# Fitting a nanobody around an arginine on a DUF1540 protein

An arginine sat on a loop just past the end of a strand, offering a positive charge at its tip and a long stem to pack against. It belonged to the target, a DUF1540 domain-containing protein from Lachnoclostridium, and the binder facing it was a nanobody.

The target sequence: MTDLRCEVCNCAYNDNHLCERKNISVKGPSAESPDATCCDSFCECGHGAKNAVHGEAALETDIYCNAEDCVHNECEKCTAHSIDVRGIGASQPEGTLCATFNCRHGESSYINSSIS

The starting nanobody: QVQLQESGGGLVQAGGSLRLSCAASGSLSSLYEVGWYRQAPGKLRELVAAINRYGTTYYADSVKGRFTISRDNAKNTVYLQMNSLKAEDTAVYYCNALRLGLYGAADYWGQGTQVTVSS

Structure prediction before any mutation:
């Protein structure tokens, strides 16, 4: 379980920066930057009734993620302590992003040293 | 590496106006998203208004029609114009900026500026 803070306040599942879903999917196959990722579970507020998947908003959420180049990704699951989902005014999942994404192949190599 | 400095807070009577400023130490155009948050004593911090680098804006329902967010790239500053202020707007207001890099992201917070609305 990972702590999820979501700043996409027009998402139907957003409740005071927490998510009402027990799990979410982050998409970003071949992503090398944060803006190539998205929360695929996003649903725009006011475009339909909330579905039956949601529950009470909680800080801890299961994060499934196919952004394989992210340092936090292990076997399509996020292992970060916490993640931050951003994207003001999103109307589709692609308008959101995972701001905690960190590519294991780039300038983030000094972050790898700090992490170890 | 980006420093944010808020200003413009203070004491104001209900129905009055304030303009908050968030000055960035680097180029504002390199920031993906800048937002104003507020936190009143005993409450969770909430997003009040935000603007991204494409000009898209967001406003919390509690401030729609009263607050306006804008940016001036030449001055590297984001503004929050707060009109028709109410007692429930009393809080510390924080500026947050998200910077996207080629391989990761970072966000930055200012130290906050107090806004107090008296009745």
């Amino acid at each position: 379980m990972t702590d999820l803070r979501c700043e996409v306040c027009n998402c139907a599942y957003n409740d005071n920066h927490l998510c009402e879903r027990k799990n979410i999917s982050v998409k970003g196959p071949s992503a090398e930057s944060p803006d190539a990722t998205c929360c695929d579970s996003f649903c725009e507020c006011g475009h339909g009734a909330k579905n039956a998947v949601h529950g009470e908003a909680a800080l801890e959420t299961d994060i499934y993620c196919n952004a394989e180049d992210c340092v936090h990704n292990e076997c399509e699951k996020c292992t970060a302590h916490s993640i931050d989902v951003r994207g003001i005014g999103a109307s589709q999942p692609e308008g959101t992003l995972c701001a905690t994404f960190n590519c294991r192949h780039g300038e983030s190599s000094y972050i790898n040293s700090s992490i170890s | 590496q980006v420093q944010l400095q808020e200003s413009g807070g203070g004491l104001v009577q209900a129905g009055g106006s304030l303009r908050l400023s968030c000055a960035a130490s680097g180029s504002l155009s390199s920031l993906y998203e800048v937002g104003w948050y507020r936190q009143a004593p005993g409450k969770l911090r909430e997003l009040v208004a935000a603007i991204n680098r494409y000009g898209t804006t967001y406003y919390a329902d509690s401030v729609k029609g009263r607050f306006t967010i804008s940016r001036d790239n030449a001055k590297n500053t984001v503004y929050l114009q707060m009109n028709s202020l109410k007692a429930e707007d009393t809080a510390v207001y924080y500026c947050n900026a998200l910077r996207l890099g080629l391989y990761g992201a970072a966000d930055y917070w200012g130290q906050g500026t107090q806004v107090t609305v008296s009745s």

Residues are numbered sequentially along each chain, not by an antibody scheme. Every structure here was computed, and every verdict on binding is a prediction drawn from a modelled interface, not a measurement.

That arginine was R86. At the start, the binder's E33 and D107 formed salt bridges with it, N96 hydrogen-bonded to it, and L98 packed against it. Nearby, the binder's CDR2 covered the target's I88, while CDR3 reached toward the target's P34, D35 and C103. A script chose the swaps, and each mutant was built on and compared with the baseline, the best design up to that point.

## 1. E33->S + G101->L + Y103->R

The predicted affinity conferred by E33->S + G101->L + Y103->R trailed the baseline's by a wide margin. The mutant had no reliable bound structure. In CDR1, E33 had paired with the target's R86 and hydrogen-bonded to the backbone of its I88. In CDR3, Y103 had rested on the target's C103 and G106, whereas G101 only grazed the surface. Losing the acid or the ring could have mattered, but the swaps could not be separated.

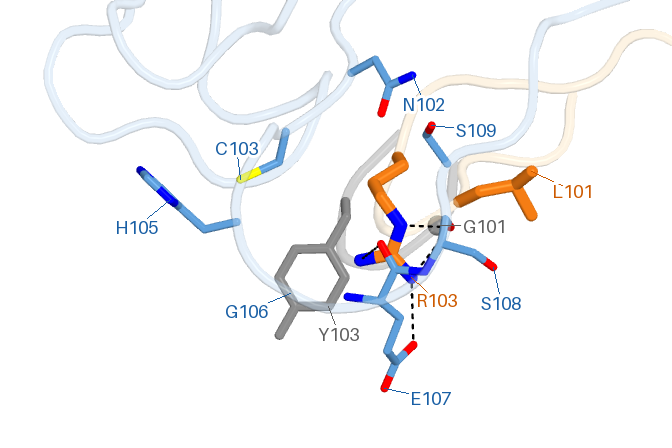
Y103->R and G101->L near the target's N102, C103, H105 and G106, with old side chains gray, new ones orange and target residues blue. Dashes in these pictures mark polar contacts in a single prediction; the discussion ignores those that don't recur across predictions.

## 2. Y32->R + G101->K + L102->F

Y32->R + G101->K + L102->F against the baseline was roughly a tie in predicted binding. CDR1 position 32 traded packing on the target's L97 for a salt bridge with its D35, and the new CDR3 side chains hardly met the target. The binder also lost some packing on the target's I88 and A99, which may have offset the new charge pair.

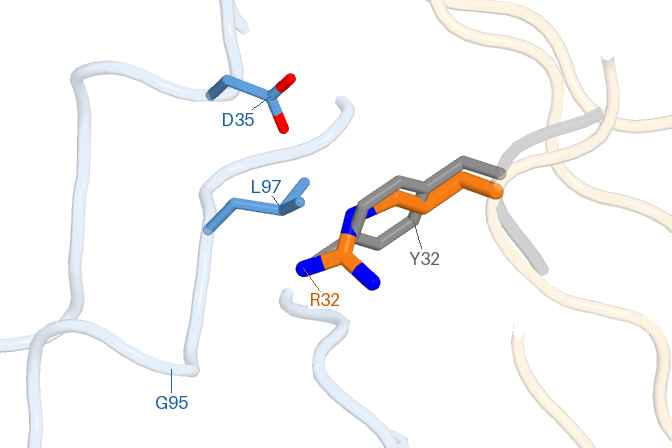
Y32->R beside the target's D35, G95 and L97.

## 3. Y58->K

Y58->K was expected to weaken binding sharply. The CDR2 tyrosine had lain against the target's C9 and I88, and with lysine the model could not place the binder with confidence. A flexible, charged chain was probably a poor substitute for a broad ring on this nonpolar patch.

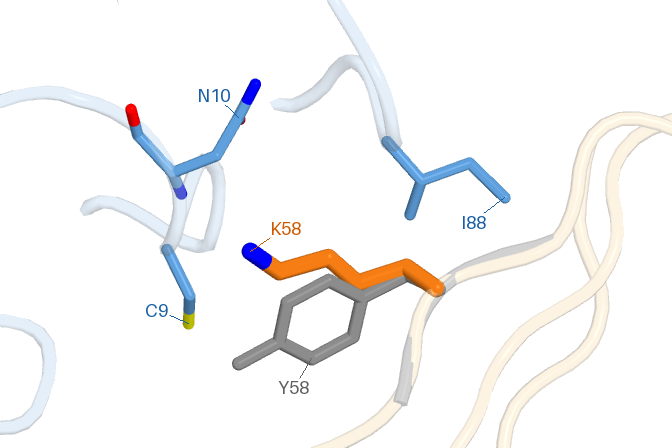
Y58->K laid onto the earlier design's pose, near the target's C9, N10 and I88.

## 4. L100->K + Y103->L + G104->M

Carrying L100->K + Y103->L + G104->M, the binder was predicted to attach far less firmly. No convincing complex emerged. L100 had packed on the target's P34, D35 and L97, and Y103 on its C103 and G106, while G104 made only light contact. Disturbing both ends of this CDR3 stretch may have been too much.

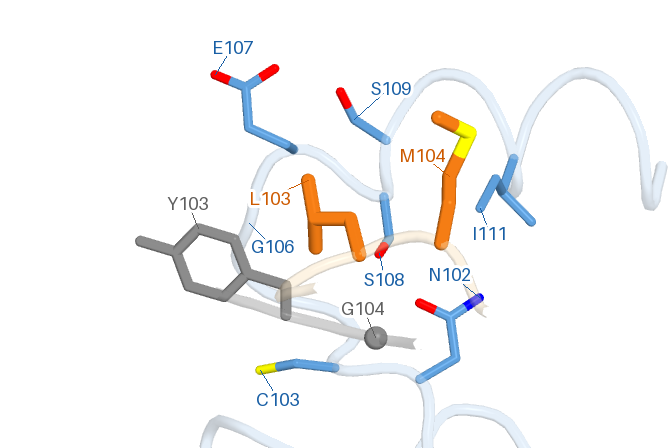
Y103->L and G104->M laid onto the earlier design's pose, near the target's N102, C103 and G106.

## 5. L102->R

After L102->R, the computed affinity was about the same. Leucine and arginine both just brushed the target's E32 and S33, and no salt bridge formed. This CDR3 position seemed too peripheral for its chemistry to count for much.

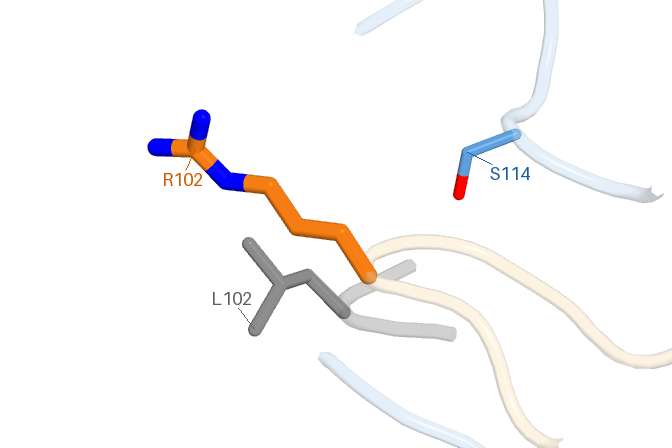
L102->R with the target's S114.

## 6. G104->S

The predicted affinity conferred by G104->S exceeded the baseline's. Glycine had skimmed the target's P34, F101 and N102; serine packed on N102, although the binder's L100 came away from P34. A side chain here may have filled a small gap or made CDR3 less floppy. This mutant became the baseline.

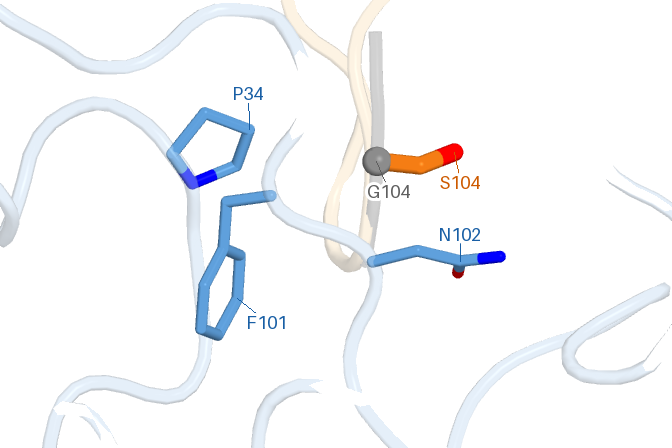
G104->S beside the target's P34, F101 and N102.

## 7. N96->H + L98->I + D107->W

N96->H + L98->I + D107->W against the baseline gave the baseline a large advantage in predicted binding. I98 still packed on the target's R86, and W107 spread across its D84, R86 and A99. But the hydrogen bond from N96 and the salt bridge from D107 to R86 were gone.

The framework's contacts shifted too: Y37 gained a hydrogen bond to R86, while L47 let go of the target's C9 and H17. Extra bulk apparently did not replace the arginine's original polar partners.

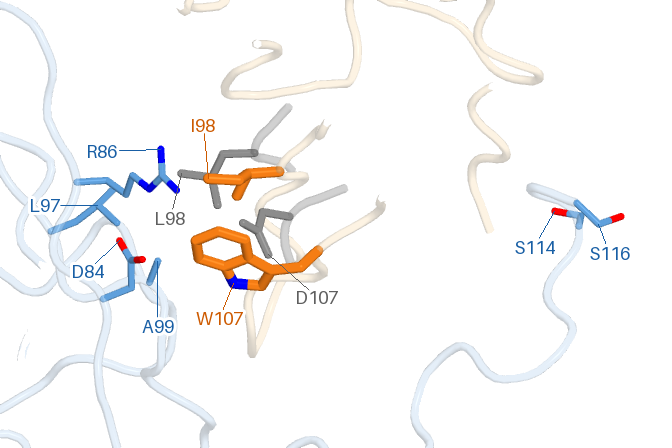
D107->W and L98->I around the target's D84, R86, L97 and A99.

## 8. E33->F

E33->F was expected to weaken binding. Phenylalanine kept the packing on the target's I88 but could form neither the salt bridge to R86 nor the hydrogen bond to the I88 backbone. The binder's N96 lost its bond to R86 as well. Glutamate's value therefore seemed to lie in its charged tip.

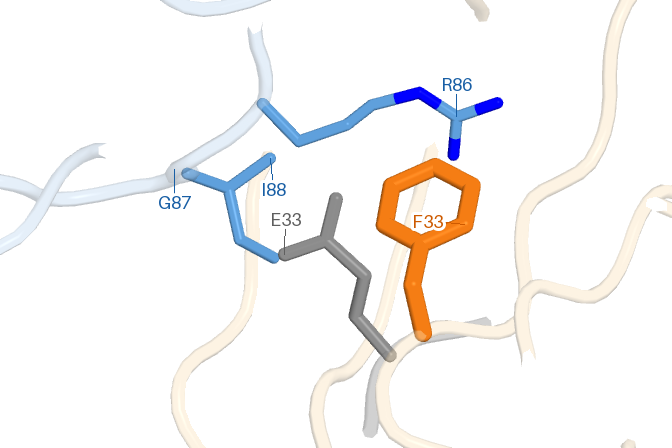
E33->F against the target's R86, G87 and I88.

## 9. Y32->V + N96->Y + S104->F

Carrying Y32->V + N96->Y + S104->F, the binder was predicted to hold on much less firmly. Its position on the target became uncertain. The old residues had met the target's L97, R86 and N102, respectively. Large rings in place of small polar side chains may have crowded the interface, though no single swap could be blamed.

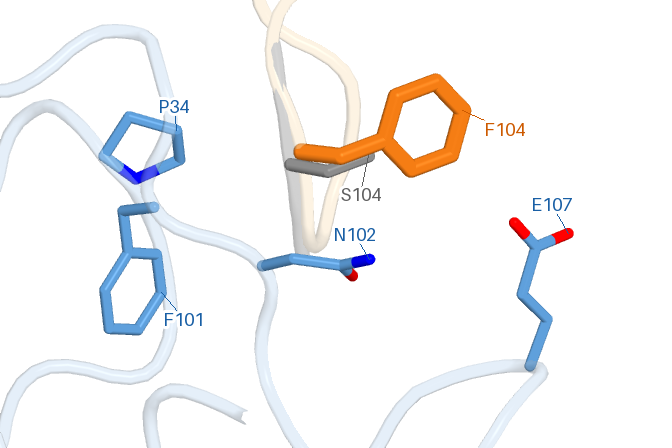
S104->F near the target's P34, F101, N102 and E107.

## 10. L98->R

After L98->R, the modelled affinity was far lower. The CDR3 leucine had packed against the target's R86, and the mutant yielded no trustworthy pose. The likely trouble was a longer, positively charged side chain pushed up against another arginine.

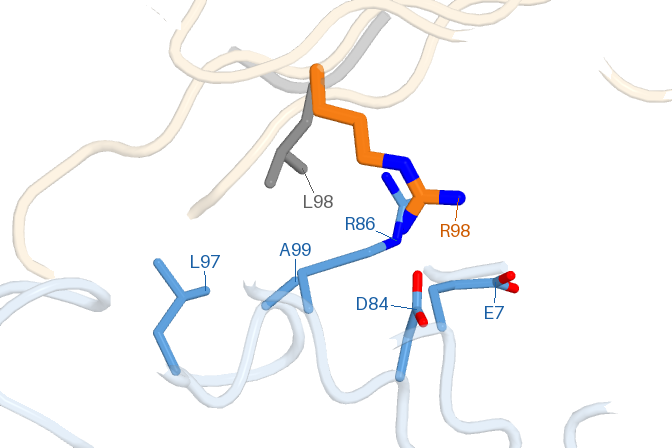
L98->R laid onto the earlier design's pose, near the target's D84, R86, L97 and A99.

## 11. L100->Y

The predicted affinity conferred by L100->Y fell far short of the baseline's. Leucine had packed on the target's D35 and L97. Tyrosine packed on P34 and D35 and even hydrogen-bonded to D35, but it gave up L97. That nonpolar contact, or simply leucine's shape, appeared to be worth more than the new bond.

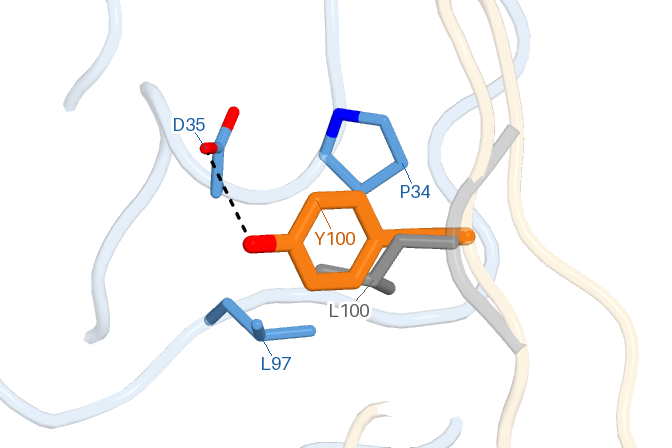
L100->Y among the target's P34, D35 and L97.

## 12. Y32->S + Y58->R + L100->F

Y32->S + Y58->R + L100->F against the baseline went heavily to the baseline in predicted binding. The model settled on no dependable arrangement. The swaps replaced Y32 and L100, which both touched the target's L97, and again put a positive charge where Y58 had covered the target's C9. Any of them could have contributed.

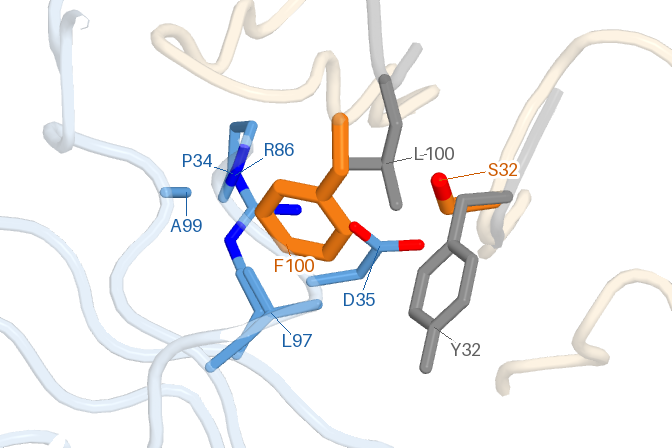
L100->F and Y32->S laid onto the earlier design's pose, near the target's P34, D35, R86 and L97.

## 13. G101->P

G101->P was expected to reduce binding. Both residues only skirted the target's P34, and the binder actually gained contacts, with L100 packing on P34 and Y103 forming a backbone hydrogen bond to the target's E32. The contacts did not explain the drop; proline's restricted backbone may have strained CDR3.

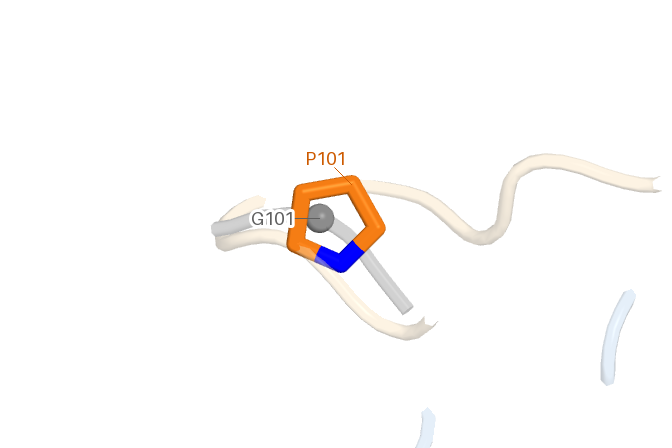
G101->P, with no target residue close enough to be drawn.

## 14. Y32->F + L100->A + S104->H

Carrying Y32->F + L100->A + S104->H, the binder was predicted to attach far more loosely. F32 kept the target's L97 and added its R86 and G87, H104 stayed on its N102, and the binder's R53 gained a salt bridge to D35. A100, however, no longer reached L97, and the binder's L47 left the target's C9. The loss at position 100 echoed mutant 11, making it a plausible but unproven cause.

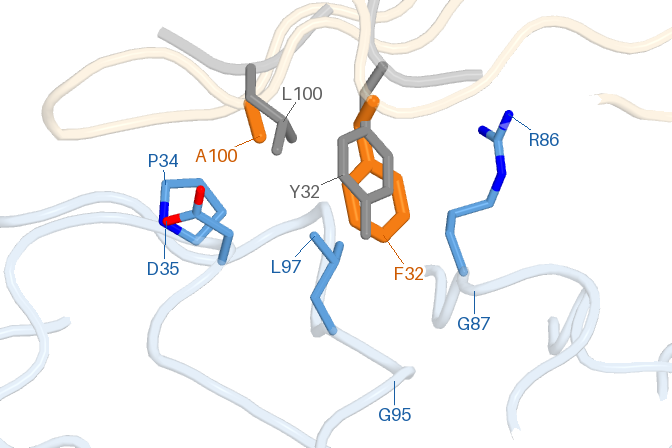
Y32->F and L100->A near the target's P34, D35, R86, G87 and L97.

## 15. G101->L + L102->R + S104->N

After G101->L + L102->R + S104->N, the predicted affinity was essentially unchanged. L101 and R102 remained at the fringe of the target's E32 to P34 stretch, and N104 packed on its N102 as serine had. This part of CDR3 seemed to have room to spare.

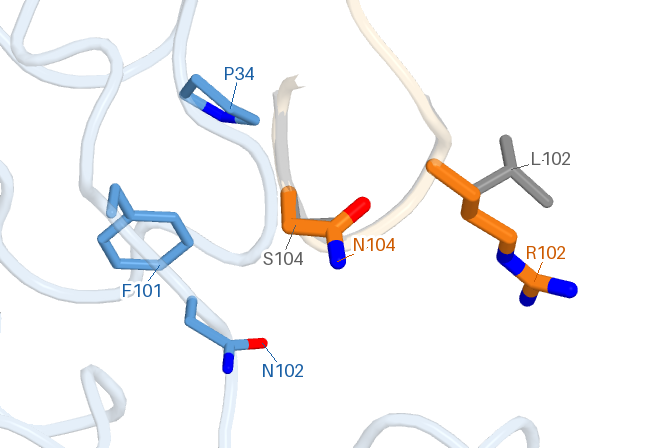
S104->N and L102->R with the target's P34, F101 and N102.

## 16. T57->N + L102->I + S104->R

The computed affinity conferred by T57->N + L102->I + S104->R roughly equalled the baseline's. CDR2 position 57 still only brushed the target's I88, I102 stayed peripheral, and R104 maintained the packing on the target's N102. The framework's R45 gained a backbone hydrogen bond to the target's R5, and the binder's D107 moved away from the like-charged D84, with no evident net benefit.

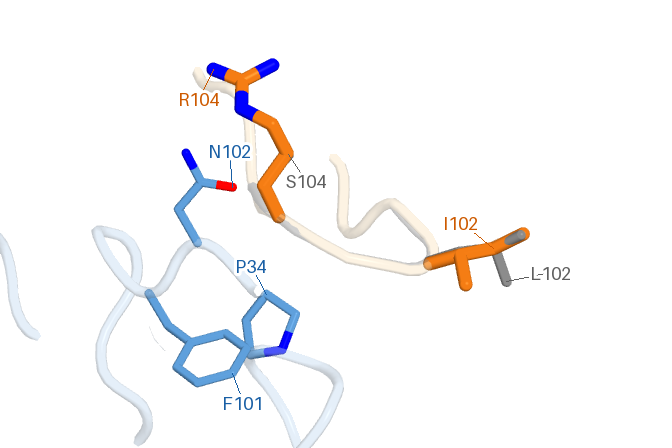
S104->R and L102->I with the target's P34, F101 and N102.

## 17. Y32->H + G101->Y + L102->R

Y32->H + G101->Y + L102->R against the baseline gave the mutant the advantage in predicted binding. H32 packed on the target's L97 as tyrosine had, while Y101 and R102 made only glancing contact. The gains lay elsewhere, as the binder's E33 now packed on R86 and its Y103 on the target's E32.

The loops may have settled into a closer fit. L102->R alone had been neutral earlier, but no one swap could be credited here. All three were carried into the new baseline.

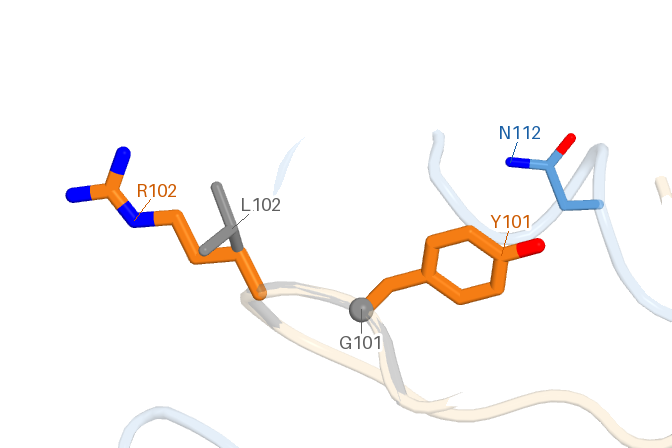
L102->R and G101->Y with the target's N112.

## 18. N52->T + Y58->T + Y108->R

N52->T + Y58->T + Y108->R was expected to weaken binding greatly. T52 preserved the packing on the target's I88, and R108 reached its S116, where tyrosine had made no lasting contact. T58 touched I88 but no longer covered the target's C9. That loss fitted the earlier results at position 58, although the other swaps may have shared responsibility.

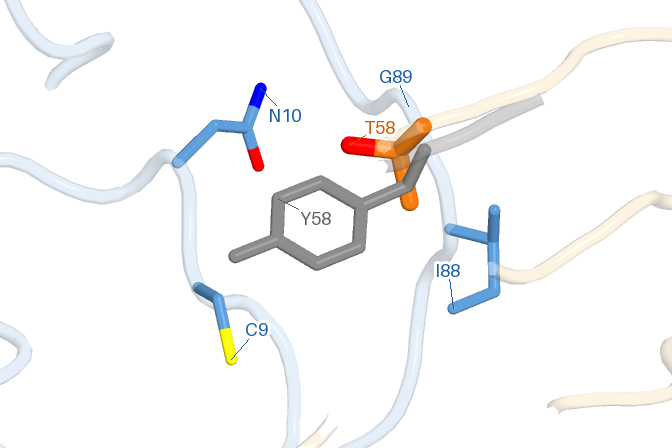
Y58->T near the target's C9, N10, I88 and G89.

## 19. S104->N

Carrying S104->N, the binder was predicted to attach about as firmly as before. In this baseline, serine only lightly touched the target's P34, F101 and N102. Asparagine packed on N102 without a payoff, suggesting that this contact was not the whole reason serine had beaten glycine. The swap was not kept.

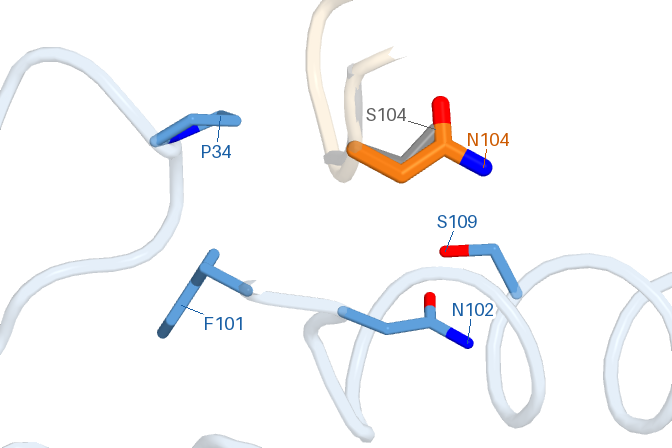
S104->N beside the target's P34, F101, N102 and S109.

## What this target wants

The best design was mutant 17, which differed from the start by Y32->H + G101->Y + L102->R + G104->S. Its predicted binding was far better than the starting nanobody's, with moderate confidence in the modelled interface.

The final sequence: QVQLQESGGGLVQAGGSLRLSCAASGSLSSLHEVGWYRQAPGKLRELVAAINRYGTTYYADSVKGRFTISRDNAKNTVYLQMNSLKAEDTAVYYCNALRLYRYSAADYWGQGTQVTVSS

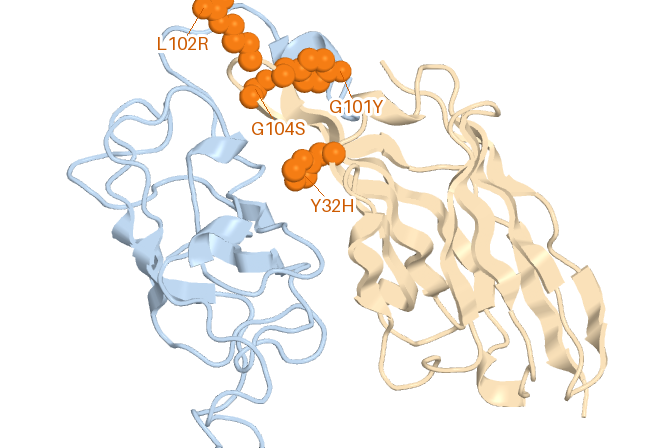
The whole final complex, with the target pale blue, the binder pale orange and the side chains that differ from the start as orange spheres.

The predictions favored surrounding the target's R86 with complementary partners: an acid at binder position 33, a small hydrogen-bonding side chain at 96, a nonpolar one at 98 and an acid at 107. Single swaps supported the choices at 33 and 98, while 96 and 107 changed only in combinations.

Around that core, they favored tyrosine at binder position 58 over the target's C9, and leucine at 100 against its D35 and L97. Y103 also looked worth keeping beside the target's C103, though it was never swapped alone. The binder's Y37 and L47, which held the target's E7 and H17, and A50 on its I88 went untested.

There was more freedom at binder positions 32, 101, 102 and 104. Serine was preferred over glycine at 104, and asparagine served equally well. The predictions argued against a positive charge at 58 or 98, tyrosine at 100, proline at 101, and trading the polar partners of R86 for aromatic bulk.